# Tuning an antibody against a DUF2790 domain-containing protein

The starting design was an antibody Fv that sat with both chains against its target, a DUF2790 domain-containing protein.

Target: MKPIHCLPALLFLASTLAFSGQIKSKDEAIKLAIDAIHKYHLTTLKDECGVADVIEKPSYFEIIVRELHTKNCGGTPETGPRLFNVRVRKHDGQLTSDVYDGTNYKRVDHQLVPAR

Starting design: VH: EVQLVESGGGLVQPGGSLRLSCAASGFTFSDSYMNWVRQAPGKGLEWVGEIYNKAKSYTTHYAESVKGRFTISRDDSKNSLYLQMNSLKTEDTAVYYCARDSNYSGSSSSDDYYEAPWGQGTTVTVSS VL: DIVMTQTPLSLSVTPGQPASISCKSSQSFYTLKPGAGINWVLQKPGQSPQRLIYEASNRDSGVPDRFSGSGSGTDFTLKISRVEAEDVGVYYCMQDLYYWTFGQGTKLEIK

Predicted complex (target, then binder):
């Protein structure tokens, strides 16, 4: 009898996006941003219809979220309007976004409603 | 059972014409986007072109190597895809496959699922 | 056009040993659905192509679990944990987000 498989699942119930370590790569930053987009429902866009680019800045990574105008998603082909950005602070992984009002960067939070 | 069956291949001289057909069954052909892909002898896979569904006005796109010479069409009442090939060149010699695109407009239903069948291919030989 | 670049172009593998194939795309598209549009296709000798992996990591029905796909951004990998004789053929990575583009193919042979 080896019911060991249940123990790891309990440890992951507190999975928030509170990351306190340094963010060292574009791949790390974009994974955090995508996870936050899903967790906090930052867009109603279908997942296959959104794409993110990453630009490294001195103290944070800038994640630029765009519409992906493929044949499955509609829109004018080969154009991709920007929806919002997510900034991932290198020091500790703190996430901010302009998604809530289109202009100002605010901490990503369950209590805020995206402007869309 | 999901199936695609190509036909219409054969031997043709340079400058000639040929029309390929692809018969579809086992899925909602009229909602699907469809592709033609070819493979020259001993070579890799090369995309030839695509056609969208009625909701997208049957829009077509072509690889630059065939644009202006090849025309993709479909007949949804017959579950059939076509490739009209004109002004054929020796470099058009290949096995031609039709393939269902797993992308389609506005649908995420599990009943119209992600099967992406390829046909068995039909051989076109362009030779003098 | 999105260029898909495979390495190596040829593999010779002893049965039971692992194999790994790399695919790099010319554009960095981190889709919000990880792996969207990234596929692996196998063409066995004398056969038509068949999809093995869709969305970078999902096996199609009937594909053995010794096949696995991974990757994101521009870098994608297909692994075979233990190569068998039936695995011989040419493996293509491809993307279908836009007009389809294929890697050059990786020919897998048994040593």
């Amino acid at each position: 009898m080896k019911p060991i498989h249940c123990l790891p699942a309990l440890l992951f119930l507190a999975s928030t996006l509170a990351f306190s370590g340094q963010i060292k790569s574009k791949d790390e930053a974009i994974k955090l941003a995508i996870d936050a987009i899903h967790k906090y429902h930052l867009t109603t866009l279908k997942d296959e219809c959104g794409v993110a680019d990453v630009i490294e800045k001195p103290s944070y990574f800038e994640i630029i979220v765009r519409e992906l105008h493929t044949k499955n998603c509609g829109g004018t082909p080969e154009t991709g309007p920007r929806l919002f950005n997510v900034r991932v602070r290198k020091h500790d992984g703190q996430l901010t976004s302009d998604v809530y009002d289109g202009t100002n960067y605010k901490r990503v939070d369950h209590q805020l409603v995206p402007a869309r | 059972e999901v199936q695609l069956v190509e036909s219409g291949g054969g031997l043709v001289q340079p400058g000639g014409s040929l029309r390929l057909s692809c018969a579809a069954s086992g899925f909602t052909f009229s909602d699907s986007y469809m592709n033609w892909v070819r493979q020259a002898p001993g070579k890799g896979l090369e995309w030839v072109g695509e056609i969208y569904n009625k909701a997208k006005s049957y829009t077509t796109h072509y690889a630059e190597s065939v644009k202006g010479r090849f025309t993709i069409s479909r007949d949804d009442s017959k579950n059939s895809l076509y490739l009209q090939m004109n002004s054929l060149k020796t470099e058009d010699t290949a096995v031609y496959y039709c393939a269902r695109d797993s992308n389609y407009s506005g649908s995420s239903s599990s009943d119209d699922y992600y099967e992406a069948p390829w046909g068995q291919g039909t051989t076109v030989t362009v030779s003098s | 056009d999105i260029v898909m670049t495979q390495t190596p172009l040829s593999l010779s593998v002893t049965p039971g040993q692992p194999a790994s194939i790399s695919c790099k795309s010319s554009q960095s598209f981190y889709t919000l659905k990880p792996g969207a549009g990234i596929n692996w296709v196998l063409q066995k000798p004398g056969q038509s192509p068949q999809r093995l992996i869709y969305e970078a990591s999902n096996r199609d029905s009937g594909v053995p679990d010794r096949f696995s796909g991974s990757g994101s951004g521009t870098d994608f990998t297909l692994k075979i944990s233990r190569v068998e004789a039936e695995d011989v053929g040419v493996y293509y990575c491809m993307q279908d987000l836009y007009y389809w583009t294929f890697g050059q193919g990786t020919k897998l042979e048994i040593k």

The heavy chain surrounded target K71 with tyrosines and acidic side chains. The light chain's CDR-L1 loop made backbone-to-backbone hydrogen bonds with target D47, G50 and A52, while CDR-L3 rested on target L68 and T70. Numbering is sequential along each chain.

All structures and outcomes here were computed, and none was tested experimentally. Each step mutated the reference, meaning the best design so far.

## Step 1: Heavy-chain Y104F, light-chain K33N

Heavy-chain Y104 grazed target N72, while light-chain K33 lay against target D47, their backbones hydrogen-bonded. The variant was predicted to bind less tightly than the reference. It had no reliable pose, so any explanation is tentative, but the shorter asparagine may have lost a favorable approach to the acidic D47.

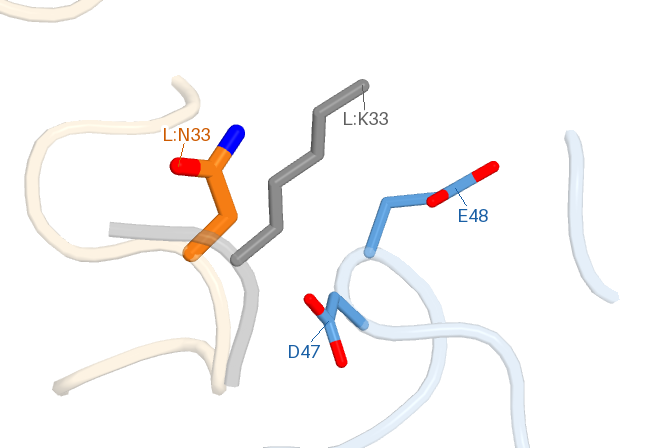
Light-chain K33N near target D47 and E48, with the old side chain gray, the new one orange and target residues blue. Only one of the repeated predictions is pictured each time, with dashes for its possible hydrogen bonds; the text goes by what most predictions agree on, which may be fewer bonds.

## Step 2: Light-chain D96R and Y98R

Light-chain D96 brushed target K71, and Y98 rested on target L68. Under these mutations, predicted affinity moved downward. The new contacts were uncertain, though arginines near the target's lysine could have repelled it.

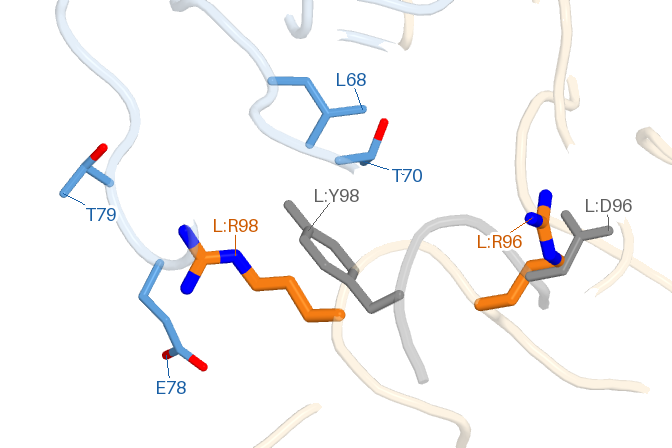
Light-chain Y98R and D96R with target L68, T70, E78 and T79.

## Step 3: Heavy-chain K56D and N103R, light-chain S28R

Heavy-chain N103 pressed against target K71, which K56 only skimmed, and light-chain S28 just reached target D53. Where these mutations were made, computed affinity fell sharply. No dependable pose emerged. Arginine at 103 may have put unwelcome positive charge beside K71.

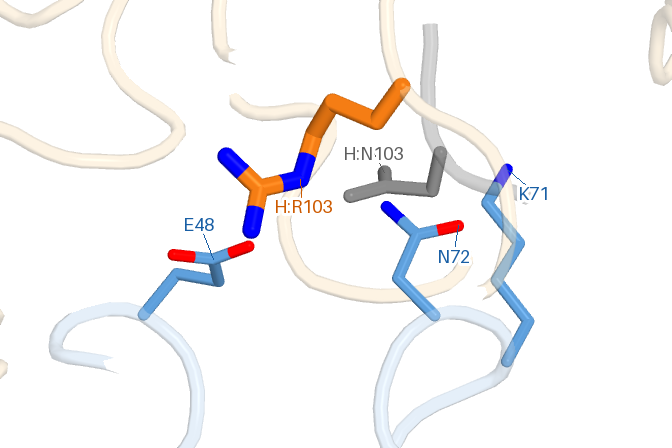
Heavy-chain N103R with target E48, K71 and N72.

## Step 4: Heavy-chain D101F and Y104F, light-chain L32G

Heavy-chain D101 formed a salt bridge with target K71, and Y104 grazed target N72. Light-chain L32 nestled against target I37, D47 and G50, its backbone bonded to target H38, D47 and G50. The variant was expected to bind far less tightly than the reference. Its placement was unclear, but losing either the charge pair or the leucine's packing could have been costly.

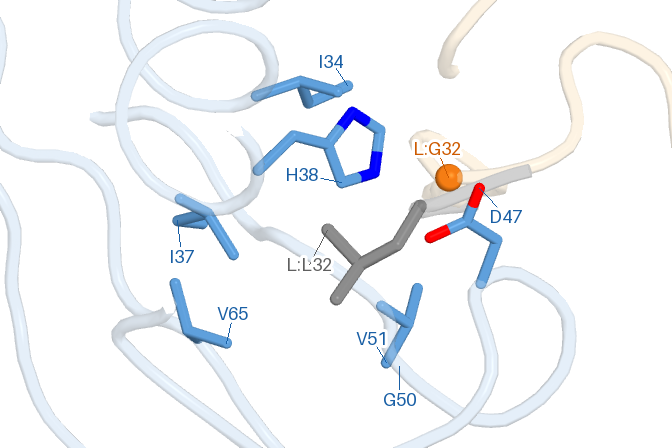
Light-chain L32G among target residues including I37, H38, D47 and G50.

## Step 5: Heavy-chain Y52K and D101N

Both heavy-chain residues held target K71, Y52 through packing and D101 also through charge. Under this pair, modelled affinity dropped steeply, and the pose became unreliable. Removing an acid while adding a base probably made the site less hospitable to lysine.

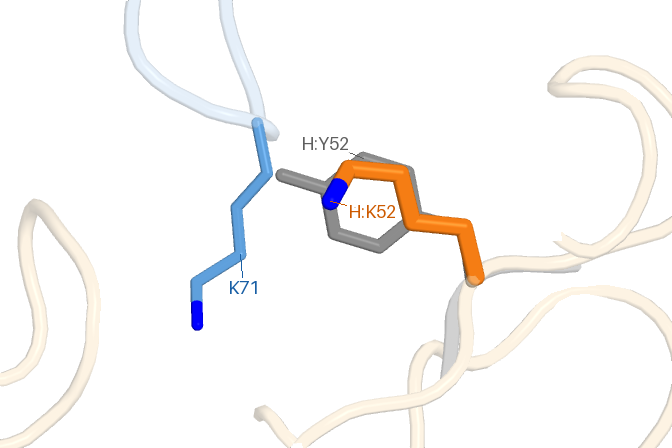
Heavy-chain Y52K beside target K71, with the variant laid onto the earlier design's pose.

## Step 6: Heavy-chain Y52Q and Y104L

Heavy-chain Y52 flanked target K71, whereas Y104 hardly met target N72. With both replaced, predicted affinity slipped. The contacts could not be established, but glutamine may have been a poor substitute for a flat ring against the lysine's hydrocarbon stem.

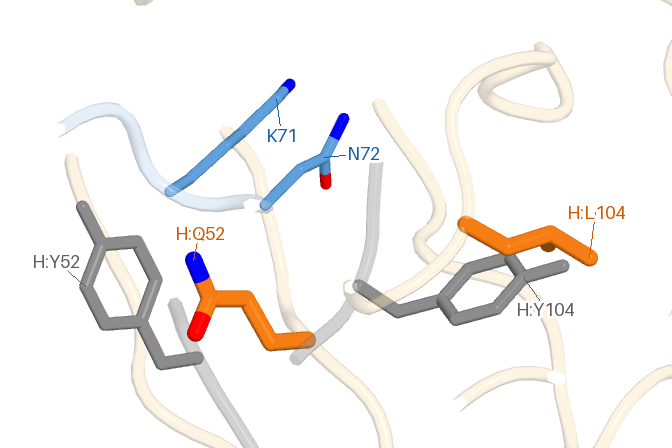
Heavy-chain Y104L and Y52Q with target K71 and N72.

## Step 7: Light-chain K33F and D96W

Light-chain K33 ran alongside target D47, and D96 lightly touched target K71. The variant was predicted to bind much less tightly than the reference. It found no convincing pose. Both mutations put a bulky ring where a charge had complemented the target, which may explain the loss.

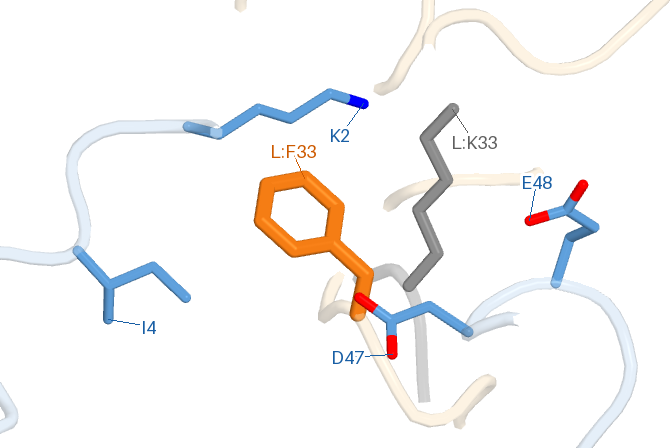
Light-chain K33F with target K2, I4, D47 and E48.

## Step 8: Heavy-chain D101L, light-chain W100Y

Heavy-chain D101 paired with target K71, which light-chain W100 only brushed. Under these mutations, computed affinity declined, with no trustworthy pose. Phenylalanine, asparagine and leucine at 101 had now all appeared in losing variants, suggesting that the acid mattered, although it was never replaced alone.

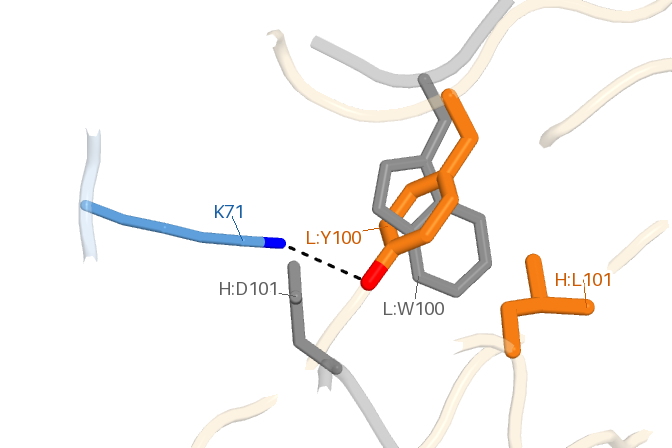
Light-chain W100Y and heavy-chain D101L around target K71.

## Step 9: Heavy-chain G106D, light-chain K33N

Heavy-chain G106 had no consistent target contact, while light-chain K33 leaned on target D47. Where both were changed, predicted affinity plunged. The pose was unresolved. The loss exceeded that of step 1, which shared K33N, so CDR-H3 may have needed glycine's flexibility or tolerated the new charge poorly.

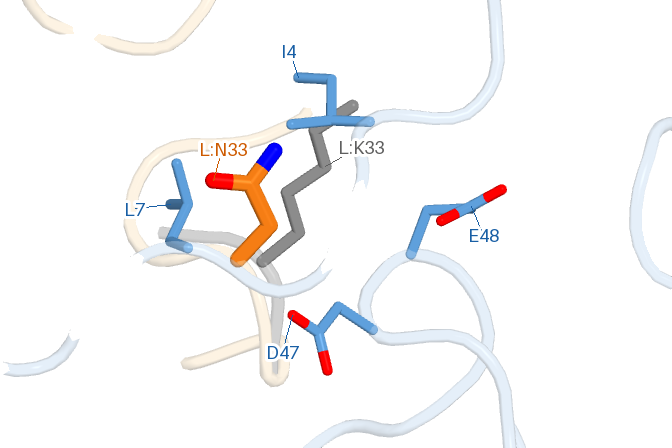
Light-chain K33N with target I4, L7, D47 and E48.

## Step 10: Heavy-chain S110Y, light-chain L32F and K33R

Heavy-chain S110 made no lasting contact. Light-chain L32 tucked against target I37 and G50 and, like K33, bonded to the backbone of target D47. The variant was expected to bind less tightly than the reference. It could not be placed reliably. Arginine preserved the charge, so crowding by the larger side chains was one possible cause.

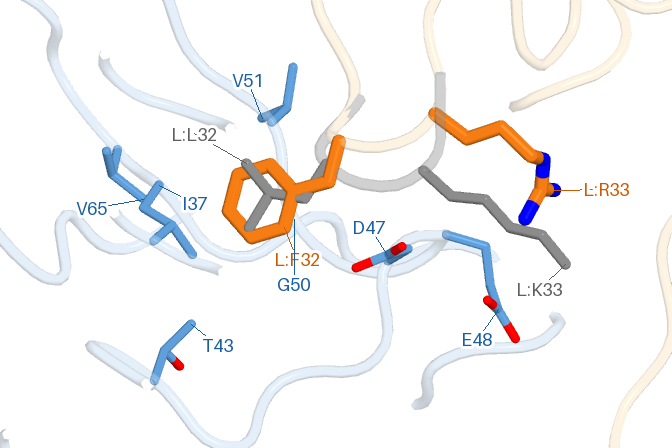
Light-chain L32F and K33R with target residues including I37, D47, E48 and G50.

## Step 11: Light-chain Y30D and W100R

Light-chain Y30 hydrogen-bonded to target D27 and covered target I30 and A52, while W100 skimmed target K71. Under this pair, modelled affinity moved far downward. No clear pose remained, plausibly because each mutation brought like charges together: aspartate near D27 and arginine near K71.

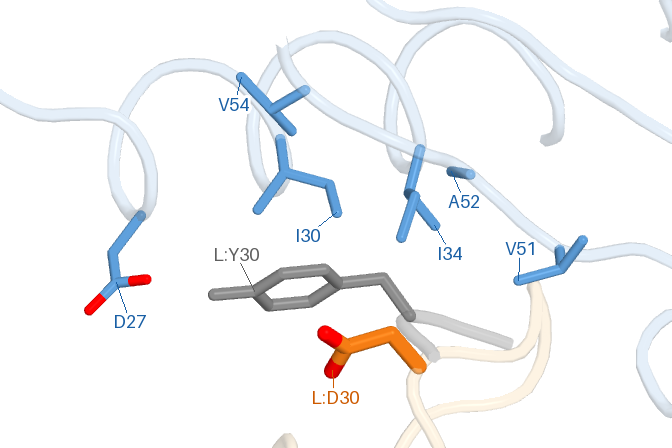
Light-chain Y30D with target residues including D27, I30, I34 and A52.

## Step 12: Heavy-chain Y104R, light-chain Y98W

Heavy-chain Y104 grazed target N72, and light-chain Y98 sat on target L68. Where these mutations were made, predicted affinity climbed, and the variant replaced the starting design as the reference. R104 still only grazed N72, while W98 settled against target T70. The broader ring may have fitted this loop better, though neither mutation was tested alone.

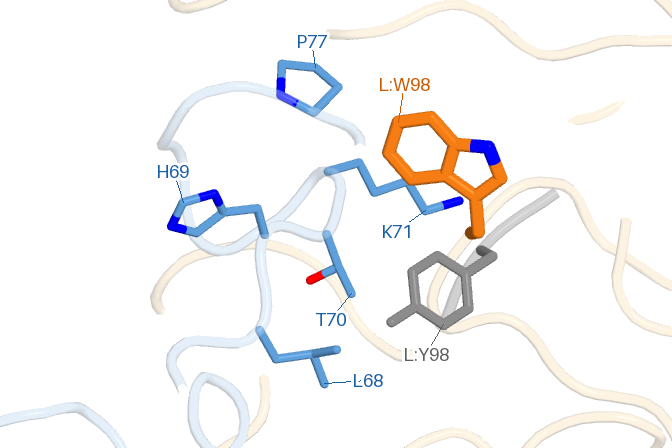
Light-chain Y98W with target residues including L68, H69, T70 and K71.

## Step 13: Heavy-chain E50Y, light-chain Y30L and T31I

Heavy-chain E50 made a salt bridge with target K71. Light-chain Y30 engaged target D27, I30 and A52, while T31 loosely touched a patch including target I34 and L68. The variant was predicted to bind less tightly than the reference.

Y50 lay against K71 without a salt bridge. L30 kept the I30 contact and the backbone bond to A52 but lost the bond to D27. I31 met target E48 and L68, and light-chain L97 gained a backbone bond to K71. The lost polar interactions apparently outweighed these additions.

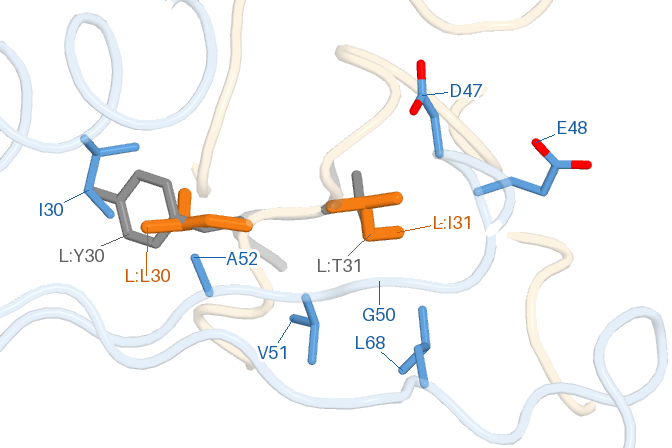
Light-chain Y30L and T31I with target residues including I30, E48, A52 and L68.

## Step 14: Heavy-chain Y52R, light-chain L97I

Heavy-chain Y52 bordered target K71, and light-chain L97 rested on target T70. Under these mutations, computed affinity dropped sharply, leaving the pose in doubt. As in steps 5 and 6, the ring beside K71 was gone, and arginine may have added repulsion.

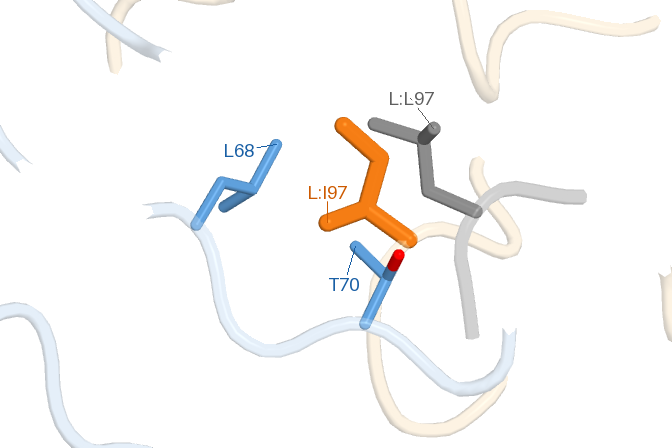
Light-chain L97I with target L68 and T70.

## Step 15: Heavy-chain N103Q, light-chain G37Y and W100Y

In the reference, heavy-chain N103 only brushed target N72. Light-chain G37 had no stable contact, and W100 just reached target K71. With these mutations, predicted affinity rose, and all three were carried forward.

Q103 lay against target K71 and N72 and hydrogen-bonded to their backbones. Y37 packed against target E48 and T70, bonding to T70 and the E48 backbone, while Y100 made no steady contact. Light-chain Y30, A36 and L97 also gained contacts with target I34, E48 and L68, respectively. The longer side chains at 37 and 103 probably bridged gaps, though their contributions could not be separated.

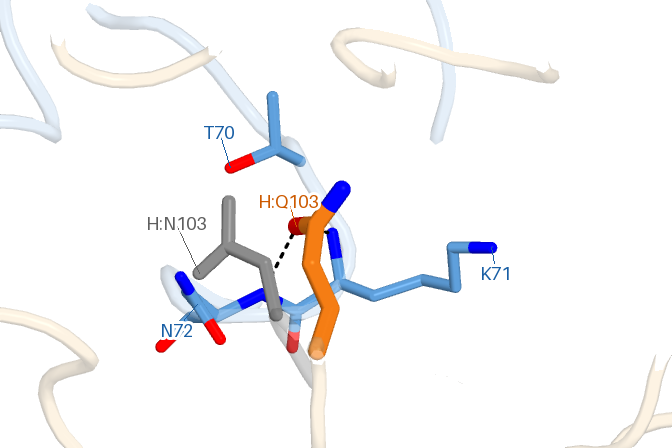
Heavy-chain N103Q with target T70, K71 and N72, the old binder laid onto the new pose.

## Step 16: Heavy-chain R104G, light-chain L97I

Heavy-chain R104 now bonded to target N72 through its backbone, and light-chain L97 covered target L68 and T70. The variant was expected to bind more tightly than the reference, and it took over that role.

G104 kept the backbone bond, but I97 only grazed T70. Heavy-chain Q103 lost its hydrogen bonds, and light-chain Y30 left target I34. These contacts did not explain the gain. Since L97I also appeared in step 14, that loss more likely came from heavy-chain Y52R, although the reference had changed in between.

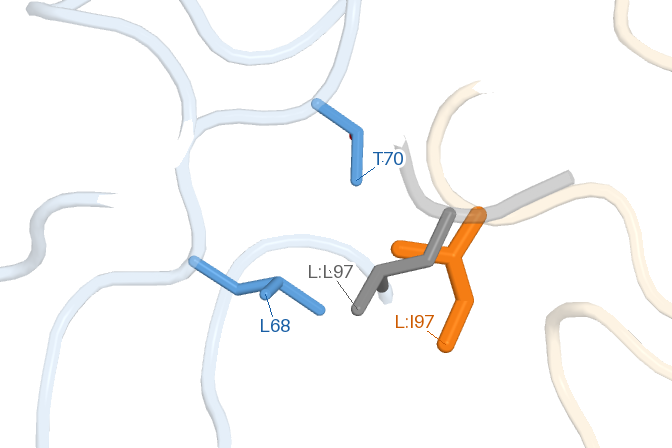
Light-chain L97I beside target L68 and T70.

## What this target wants from a binder

The step 16 design was the best overall, with a confidently modelled interface and predicted binding far better than at the start. It carried heavy-chain N103Q and Y104G, plus light-chain G37Y, L97I, Y98W and W100Y.

Final design: VH: EVQLVESGGGLVQPGGSLRLSCAASGFTFSDSYMNWVRQAPGKGLEWVGEIYNKAKSYTTHYAESVKGRFTISRDDSKNSLYLQMNSLKTEDTAVYYCARDSQGSGSSSSDDYYEAPWGQGTTVTVSS VL: DIVMTQTPLSLSVTPGQPASISCKSSQSFYTLKPGAYINWVLQKPGQSPQRLIYEASNRDSGVPDRFSGSGSGTDFTLKISRVEAEDVGVYYCMQDIWYYTFGQGTKLEIK

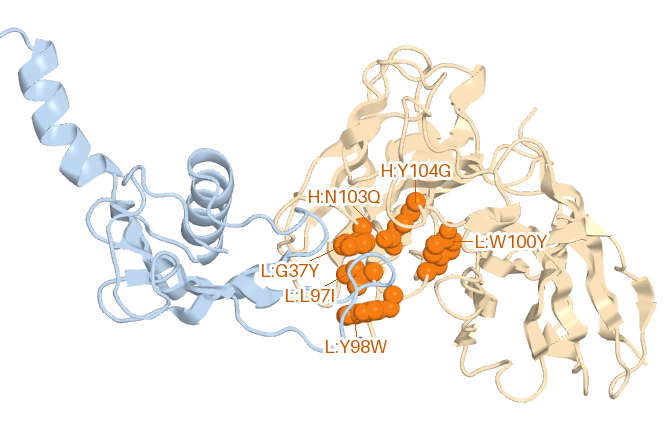
The whole final complex, with the target pale blue, the binder pale orange and side chains that differ from the start as orange spheres.

The predictions favored an acidic, aromatic pocket for target K71, with heavy-chain E50 and D101 supplying salt bridges and Y33 and Y52 forming the walls. They also favored keeping the CDR-L1 backbone paired with the target, supported by light-chain Y30 reaching target D27, L32 fitting against target I37, and K33 lying along target D47.

Between these anchors, the favored design placed aromatics: light-chain Y37 against target E48, L68 and T70, and light-chain W98 on L68. Heavy-chain position 104 needed only its backbone to engage target N72.

Because mutations always came in groups, lessons about single positions remain inferences. Still, the predictions argued against adding positive charge close to target K71, removing the acids or tyrosines that held it, or replacing light-chain Y30, L32 and K33.